Biochemist: This site on HrcA, a heat-inducible transcription repressor from Katanobacteria, mixes acidic side chains with aromatic rings across helices and loops. How does a nanobody satisfy the polar groups while covering the greasy ones?

Target: MDTQLSSRQQDILHAIIQDFVESAEPVGSESLVEKYEFDFSPATTRNEMVELTKKGFLQKDHVSAGRIPTTMAFRFYVKNLMDEKQLPVINEVAIKQRLWDHRHNLDQLLRNATYAVADELHNLTIVITDDGSVYSAGSAHILRHPEFYDIDVTRTVLHLIDRHDMLNAMATQLAQDTEFGLLLGDETGMPSMSSCGLVVGRLHLPQGHGGFLTVLGPNRLDYPNVIPTLRYMQNLINEFSRNW

Starting nanobody: QVQLVESGGGSVQAGGSLRLSCAASGRTDSVSLMAWFRQAPGKERENVAVIRAYIKITYYAESVKGRFTISRDNAKNTVYLQMNSLKPEDTAVYYCAATSGARIGNTDPSLYDYWGQGTQVTVSS

In silico complex, binder last:
Amino acid sequence: MDTQLSSRQQDILHAIIQDFVESAEPVGSESLVEKYEFDFSPATTRNEMVELTKKGFLQKDHVSAGRIPTTMAFRFYVKNLMDEKQLPVINEVAIKQRLWDHRHNLDQLLRNATYAVADELHNLTIVITDDGSVYSAGSAHILRHPEFYDIDVTRTVLHLIDRHDMLNAMATQLAQDTEFGLLLGDETGMPSMSSCGLVVGRLHLPQGHGGFLTVLGPNRLDYPNVIPTLRYMQNLINEFSRNW
Amino acid sequence: QVQLVESGGGSVQAGGSLRLSCAASGRTDSVSLMAWFRQAPGKERENVAVIRAYIKITYYAESVKGRFTISRDNAKNTVYLQMNSLKPEDTAVYYCAATSGARIGNTDPSLYDYWGQGTQVTVSS
């Protein structure tokens, strides 16, 4: 499959993803051209969207005439298009101060780190350790997103919180030397999670133990903010763990 | 080949405004990003703002966010930098740059293939 995209195709895909991240609705050519002030016509945009569909970046919505980004599109976006935002220094300081008093107690460190990420990102955050400990925060945040109005999706997420072995199995799908990764849609191995995504950071804990820091939400997560926040927290936990 | 020509630089008092222009010519269909960089005396060249070539998706350095606006005139193949609430620390040579395939918001000048000659902006206190 040819996955090379022209500059125009990249711009169209970027606009589609940004619009879909905001709306959760299938995307049409006329609204995109107006919203993002395209340098070309809606007819040209439609033709390029057909080509993007053929290349596997878009899929037709069976209910409407619009198009929805695929897992391939979100991976391309994260790798090639998004601007990974730098976490503001004031936010970094606030997070570090919140955890500082707990830096010598692993249970409290992980619990407060989980709360801090969930509060900052407004997403469900889960920390798991290889000895079986689990910390979760912000499960109600999933209800901010229409993807979770489907009871089967929400039931699956609640089951993952209750059955930590399932989440751990999903997280270990990352290559063993991978410090940070994504599991999007059907990559989770669960049909009810086809509209969901996980951002997973590997933890290095005292005495050679490991774990994962995970954010769970729709495929359309705010990756420009989620990724740097998770990296900062991952690095902070690993730093504090080394000082034991 | 892509040629970039800046204009609109000059001197202004603190709190004032300037609008820079960058006219692009040549094989502009291969360009995916256009950007403004600046270099103050004795400092490294730094990214100021980025815009995608065909759509209005933008990035701004934190030091200029809320004060500067990058925009594009589709008919003139020209990119602008509207600079408001100027400060003495904004004094620099401003460069227009262009590249293909790079992420928006990339601050590394080495990833930009084409550069203008630069235009001086001086902000007096």

Structural biologist: Every structure and binding effect here is computed, not measured. Residues are numbered sequentially along each chain, without an antibody scheme. Initially, CDR2 lies against the target's D11, H14 and Y36 to F40, CDR1 meets its S7, and CDR3 reaches its V78 to L81. This design is our reference until another beats it.

Biochemist: The first step makes V31->H in CDR1 and K56->W in CDR2. What happens?

Structural biologist: Predicted affinity is lower, and the variant has no reliable placement. V31 only grazed target S7, but K56 formed a salt bridge with target E37. Tryptophan cannot supply that charge, a plausible cost, though either change could be responsible.

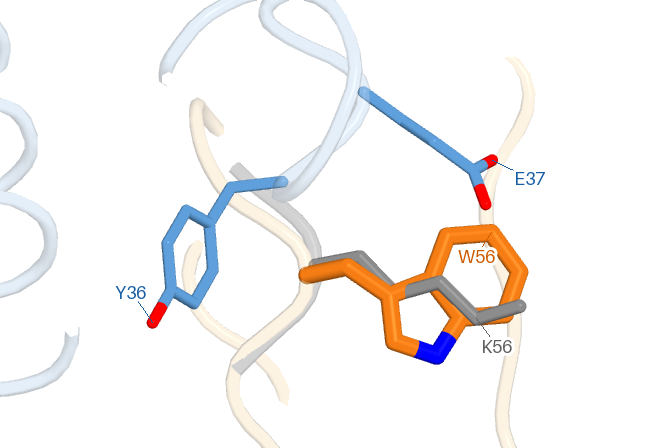
K56->W near target Y36 and E37, overlaid on the earlier pose, with the old side chain gray, the new one orange and target residues blue. Each close-up shows one of several predicted models, with close polar atoms joined by dashes; the discussion ignores those that don't recur across predictions.

Biochemist: What about I55->F, in CDR2?

Structural biologist: It is expected to hurt, and the pose becomes uncertain. I55 rested against target D11, A15 and F38. A rigid aromatic ring may be too bulky there.

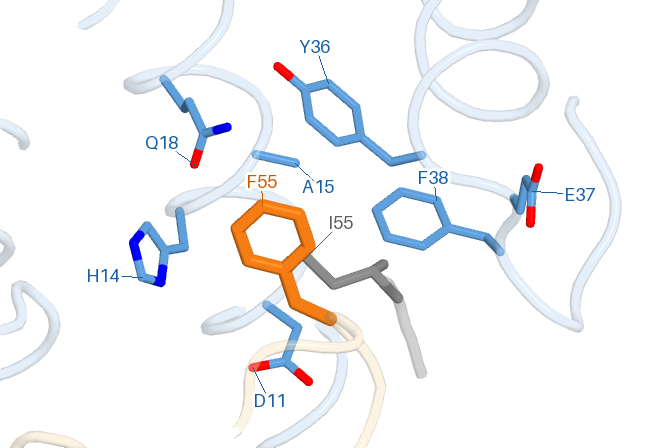
I55->F among target D11, H14, A15, Y36 and F38.

Biochemist: And I57->L in CDR2, with R103->M and I104->K in CDR3?

Structural biologist: Computed binding goes down, with no trustworthy pose. I57 leaned on target H14 and Y36, I104 made only glancing contact, and R103 hydrogen-bonded to the backbone of target V78 and K79. Methionine lacks arginine's side-chain donors, but the changes cannot be separated.

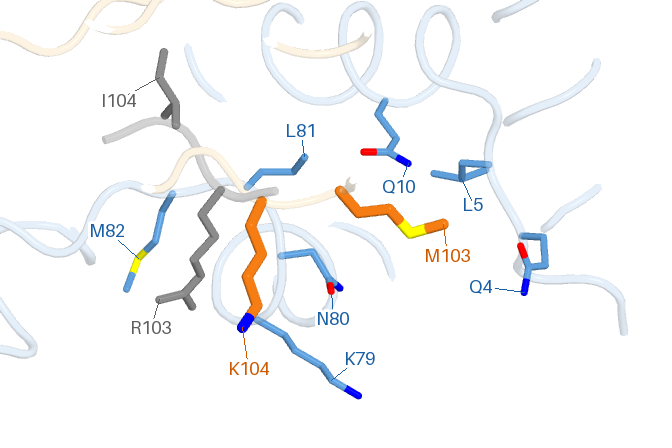
R103->M and I104->K, overlaid on the earlier pose, near target K79, N80, L81 and M82.

Biochemist: Next come D29->L in CDR1, R103->H and G105->K in CDR3.

Structural biologist: Predicted affinity falls, and the complex is poorly defined. D29 and G105 merely brushed target S7 and D83, respectively. Histidine may be too short for R103's bonds to the target backbone, although the other changes could also matter.

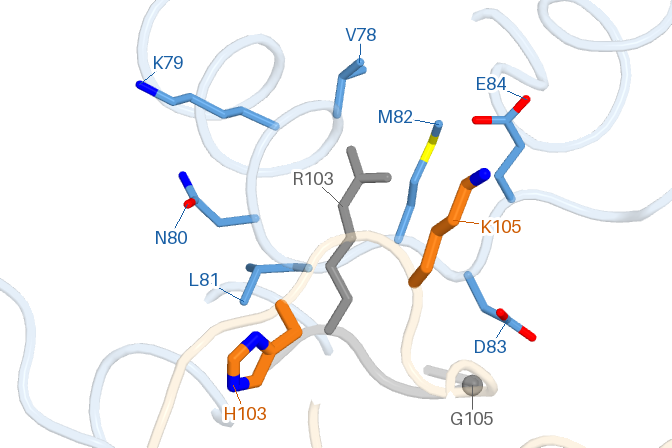
R103->H and G105->K beside target V78 through E84.

Biochemist: How does I104->V fare alone?

Structural biologist: It is expected to hurt, and leaves no dependable pose. I104 only skimmed target H14 and L81 to D83, so the contacts do not explain why losing a methylene matters.

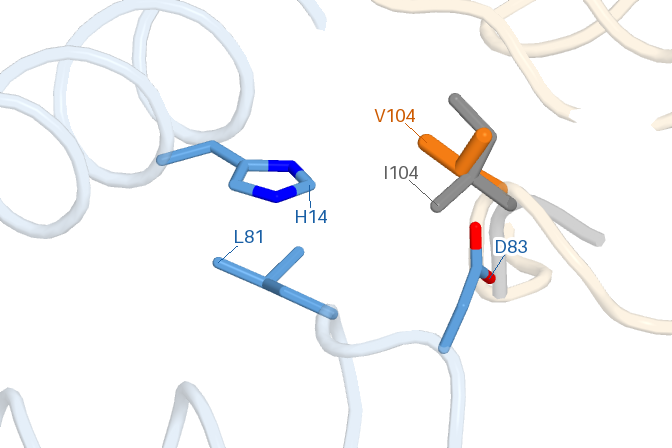
I104->V near target H14, L81 and D83.

Biochemist: Suppose we combine V31->T with R52->I and K56->Q in CDR2.

Structural biologist: Computed binding drops, and the binder's position is unresolved. V31 contributed little contact, whereas R52 and K56 paired with target D11 and E37. Removing both positive charges probably suits this acidic surface poorly. The reference is still the starting design.

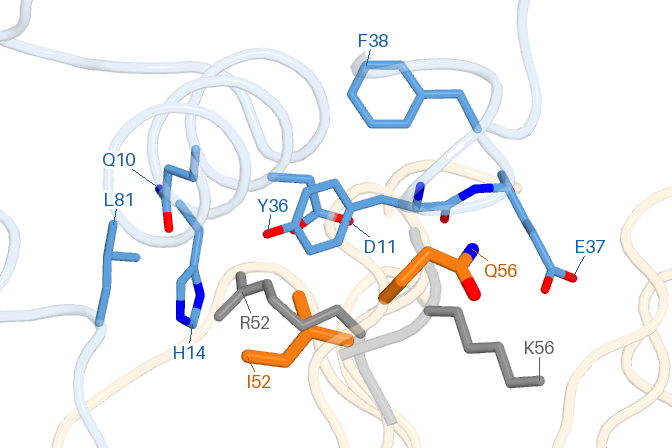
R52->I and K56->Q, overlaid on the earlier pose, near target D11, H14 and E37.

Biochemist: What of S32->N in CDR1 with A53->G in CDR2?

Structural biologist: Predicted affinity is lower, without a settled pose. Both original residues sat at the fringe of target D11, and S32 also grazed S7. Glycine might loosen CDR2, but those faint contacts offer no explanation.

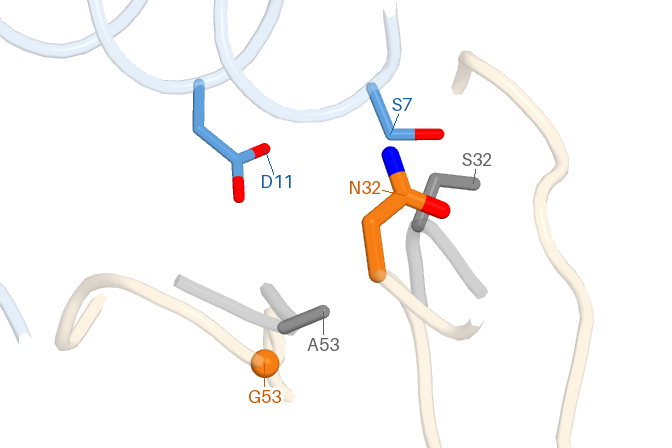
S32->N and A53->G near target S7 and D11.

Biochemist: And I55->M in CDR2?

Structural biologist: Computed binding is about unchanged, so the reference stays. M55 keeps isoleucine's partners, adds target H14 and Y36, and forms a backbone hydrogen bond to D11. Binder D29 gains one to target S7. However, R52 loses packing against target D11 and H14, and Y54 loses its backbone bond with target D39. Gains and losses may cancel.

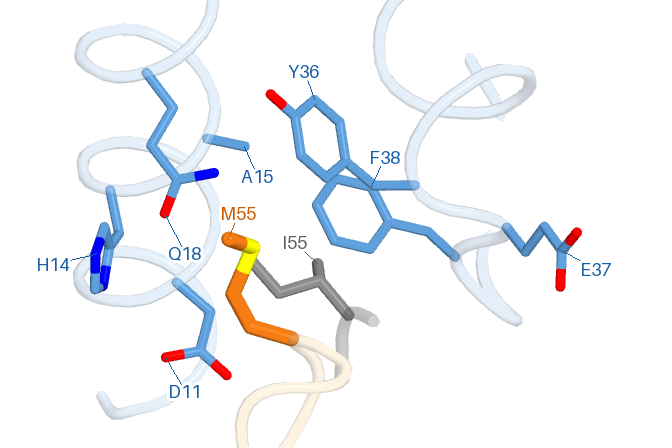
I55->M among target D11, H14, A15, Y36 and F38.

Biochemist: Now take I55->L, with A102->S and D108->R in CDR3.

Structural biologist: Predicted affinity is much higher, and this becomes the reference. L55 trades target A15 for H14 and Y36, keeps D11 and F38, and adds a backbone bond to D11. Position 102 still grazes target N80, while 108 has no lasting contact before or after.

Elsewhere, binder D29 and R103 gain backbone bonds with target S7 and N80, and Y54 packs against target F38. Binder Y54 and K56 lose backbone bonds with target D39 and Y36, and R52 stops packing against target H14. Leucine may fit this hydrophobic patch well, but methionine made similar contacts without benefit, and no change here is isolated.

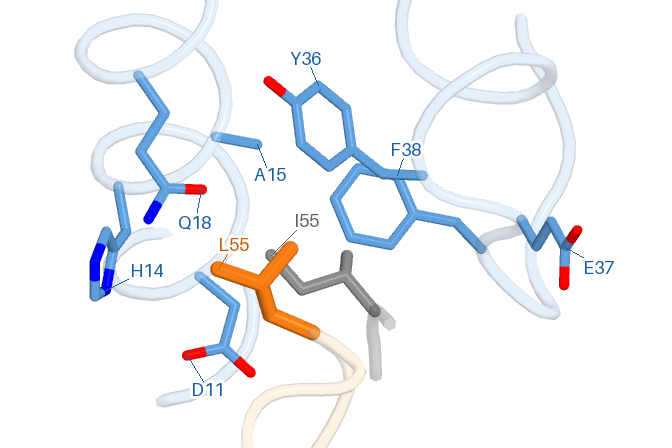
I55->L among target D11, H14, Y36 and F38.

Biochemist: What does L111->D do in CDR3?

Structural biologist: It is expected to help, and is carried forward. Neither side chain holds a steady contact with HrcA, so any explanation is indirect, perhaps an effect on the loop's shape.

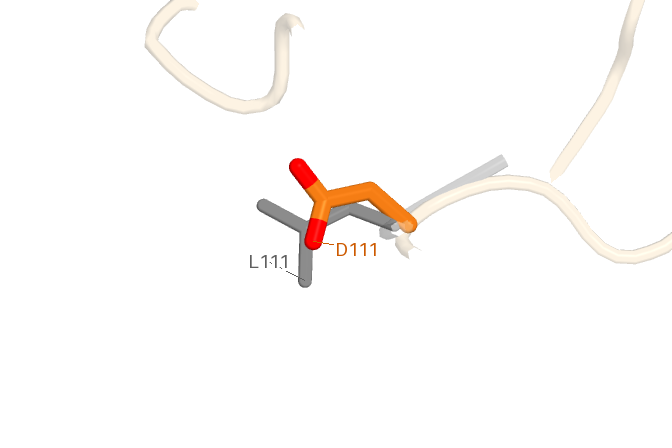
L111->D, with no target residue close enough to draw.

Biochemist: Then S32->N with S102->A?

Structural biologist: Computed binding goes up, and both enter the reference. Where S32 made only light contact, N32 packs against target S7 and hydrogen-bonds to Q10 and D11. A102 gives up the bond to target Q10 that S102 makes in the preceding reference. Asparagine's longer, amide-tipped side chain may serve this polar patch better. It also appeared in a losing step, alongside A53->G in the starting design, so context seems to matter.

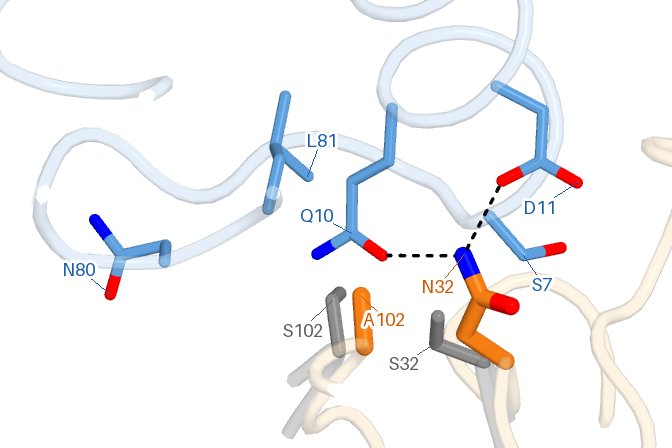
S32->N and S102->A near target S7, Q10, D11 and N80.

Biochemist: How about D29->S in CDR1?

Structural biologist: Predicted affinity holds roughly level, and the reference keeps D29. Both residues make the same backbone hydrogen bonds with target S7, suggesting that the negative charge is dispensable.

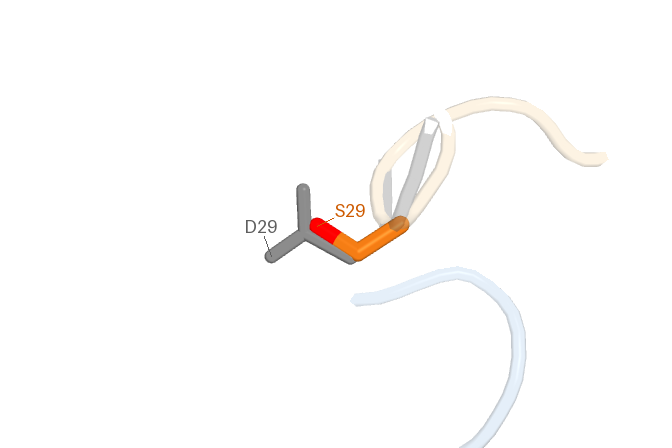
D29->S, shown without target residues because none is near enough.

Biochemist: And M34->L in CDR1, with A102->S?

Structural biologist: Computed binding goes down sharply. Position 34 has no steady target contact either way. S102 bonds to target Q10 and packs against N80, while N32 loses its bonds to target Q10 and D11, and R52 its bond to target H14. Added packing by R52 and L55, and K56's salt bridge with target E37, apparently cannot compensate. S102 may compete with N32 for Q10, or L34 may shift the loops from within. Neither change is kept.

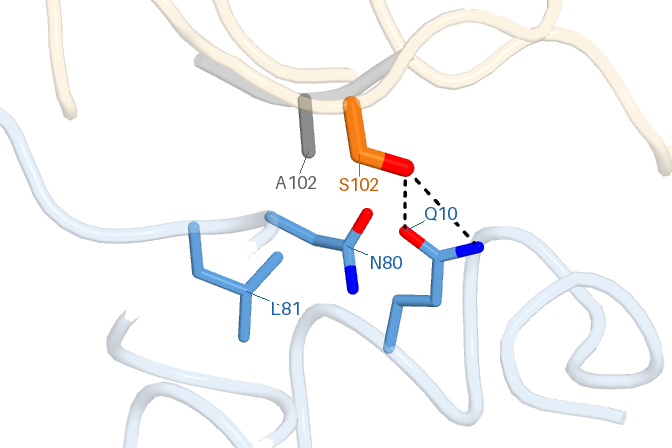
A102->S beside target Q10, N80 and L81.

Biochemist: What follows from D29->L, A53->Q and R103->N?

Structural biologist: Predicted affinity is far lower, and no credible pose emerges. D29 bonded to target S7, A53 grazed S7 and D11, and R103 bonded to the target backbone at V78, K79 and M82. Asparagine probably lacks that reach, though the larger residues at 29 and 53 could also interfere.

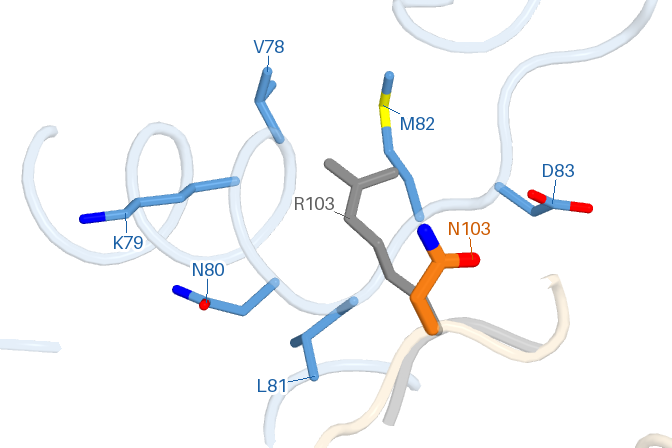
R103->N, overlaid on the earlier pose, beside target V78 through D83.

Biochemist: Which design is best overall?

Structural biologist: The one carrying S32->N, I55->L, D108->R and L111->D. Its predicted affinity is far higher than the starting design's, and its modelled interface is confident.

Final nanobody: QVQLVESGGGSVQAGGSLRLSCAASGRTDSVNLMAWFRQAPGKERENVAVIRAYLKITYYAESVKGRFTISRDNAKNTVYLQMNSLKPEDTAVYYCAATSGARIGNTRPSDYDYWGQGTQVTVSS

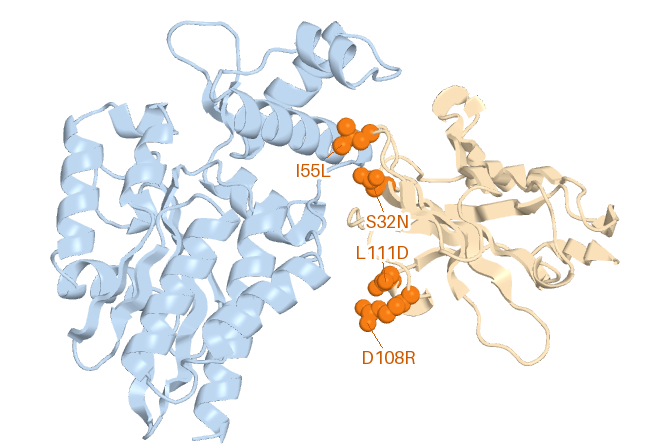
The final complex, with the target pale blue, the binder pale orange and side chains that differ from the start as orange spheres.

Biochemist: So what does this target want?

Structural biologist: The predictions favor polar partners around the target's S7, Q10 and D11: backbone bonds from CDR1, an amide at binder position 32, and arginine at 52 to pair with D11. They favor aromatic Y54 spread across the target's S7 to D11 and F38 to F40, with aliphatic L55 against its H14, Y36 and F38. In CDR3, they favor a long donor, R103, for the target backbone around V78 to M82, with isoleucine at 104 and aspartate over leucine at 111.

They argue against phenylalanine at 55, valine at 104, and L34 together with S102. Replacing R52, K56 or R103 also looks risky, although each was only altered alongside other changes.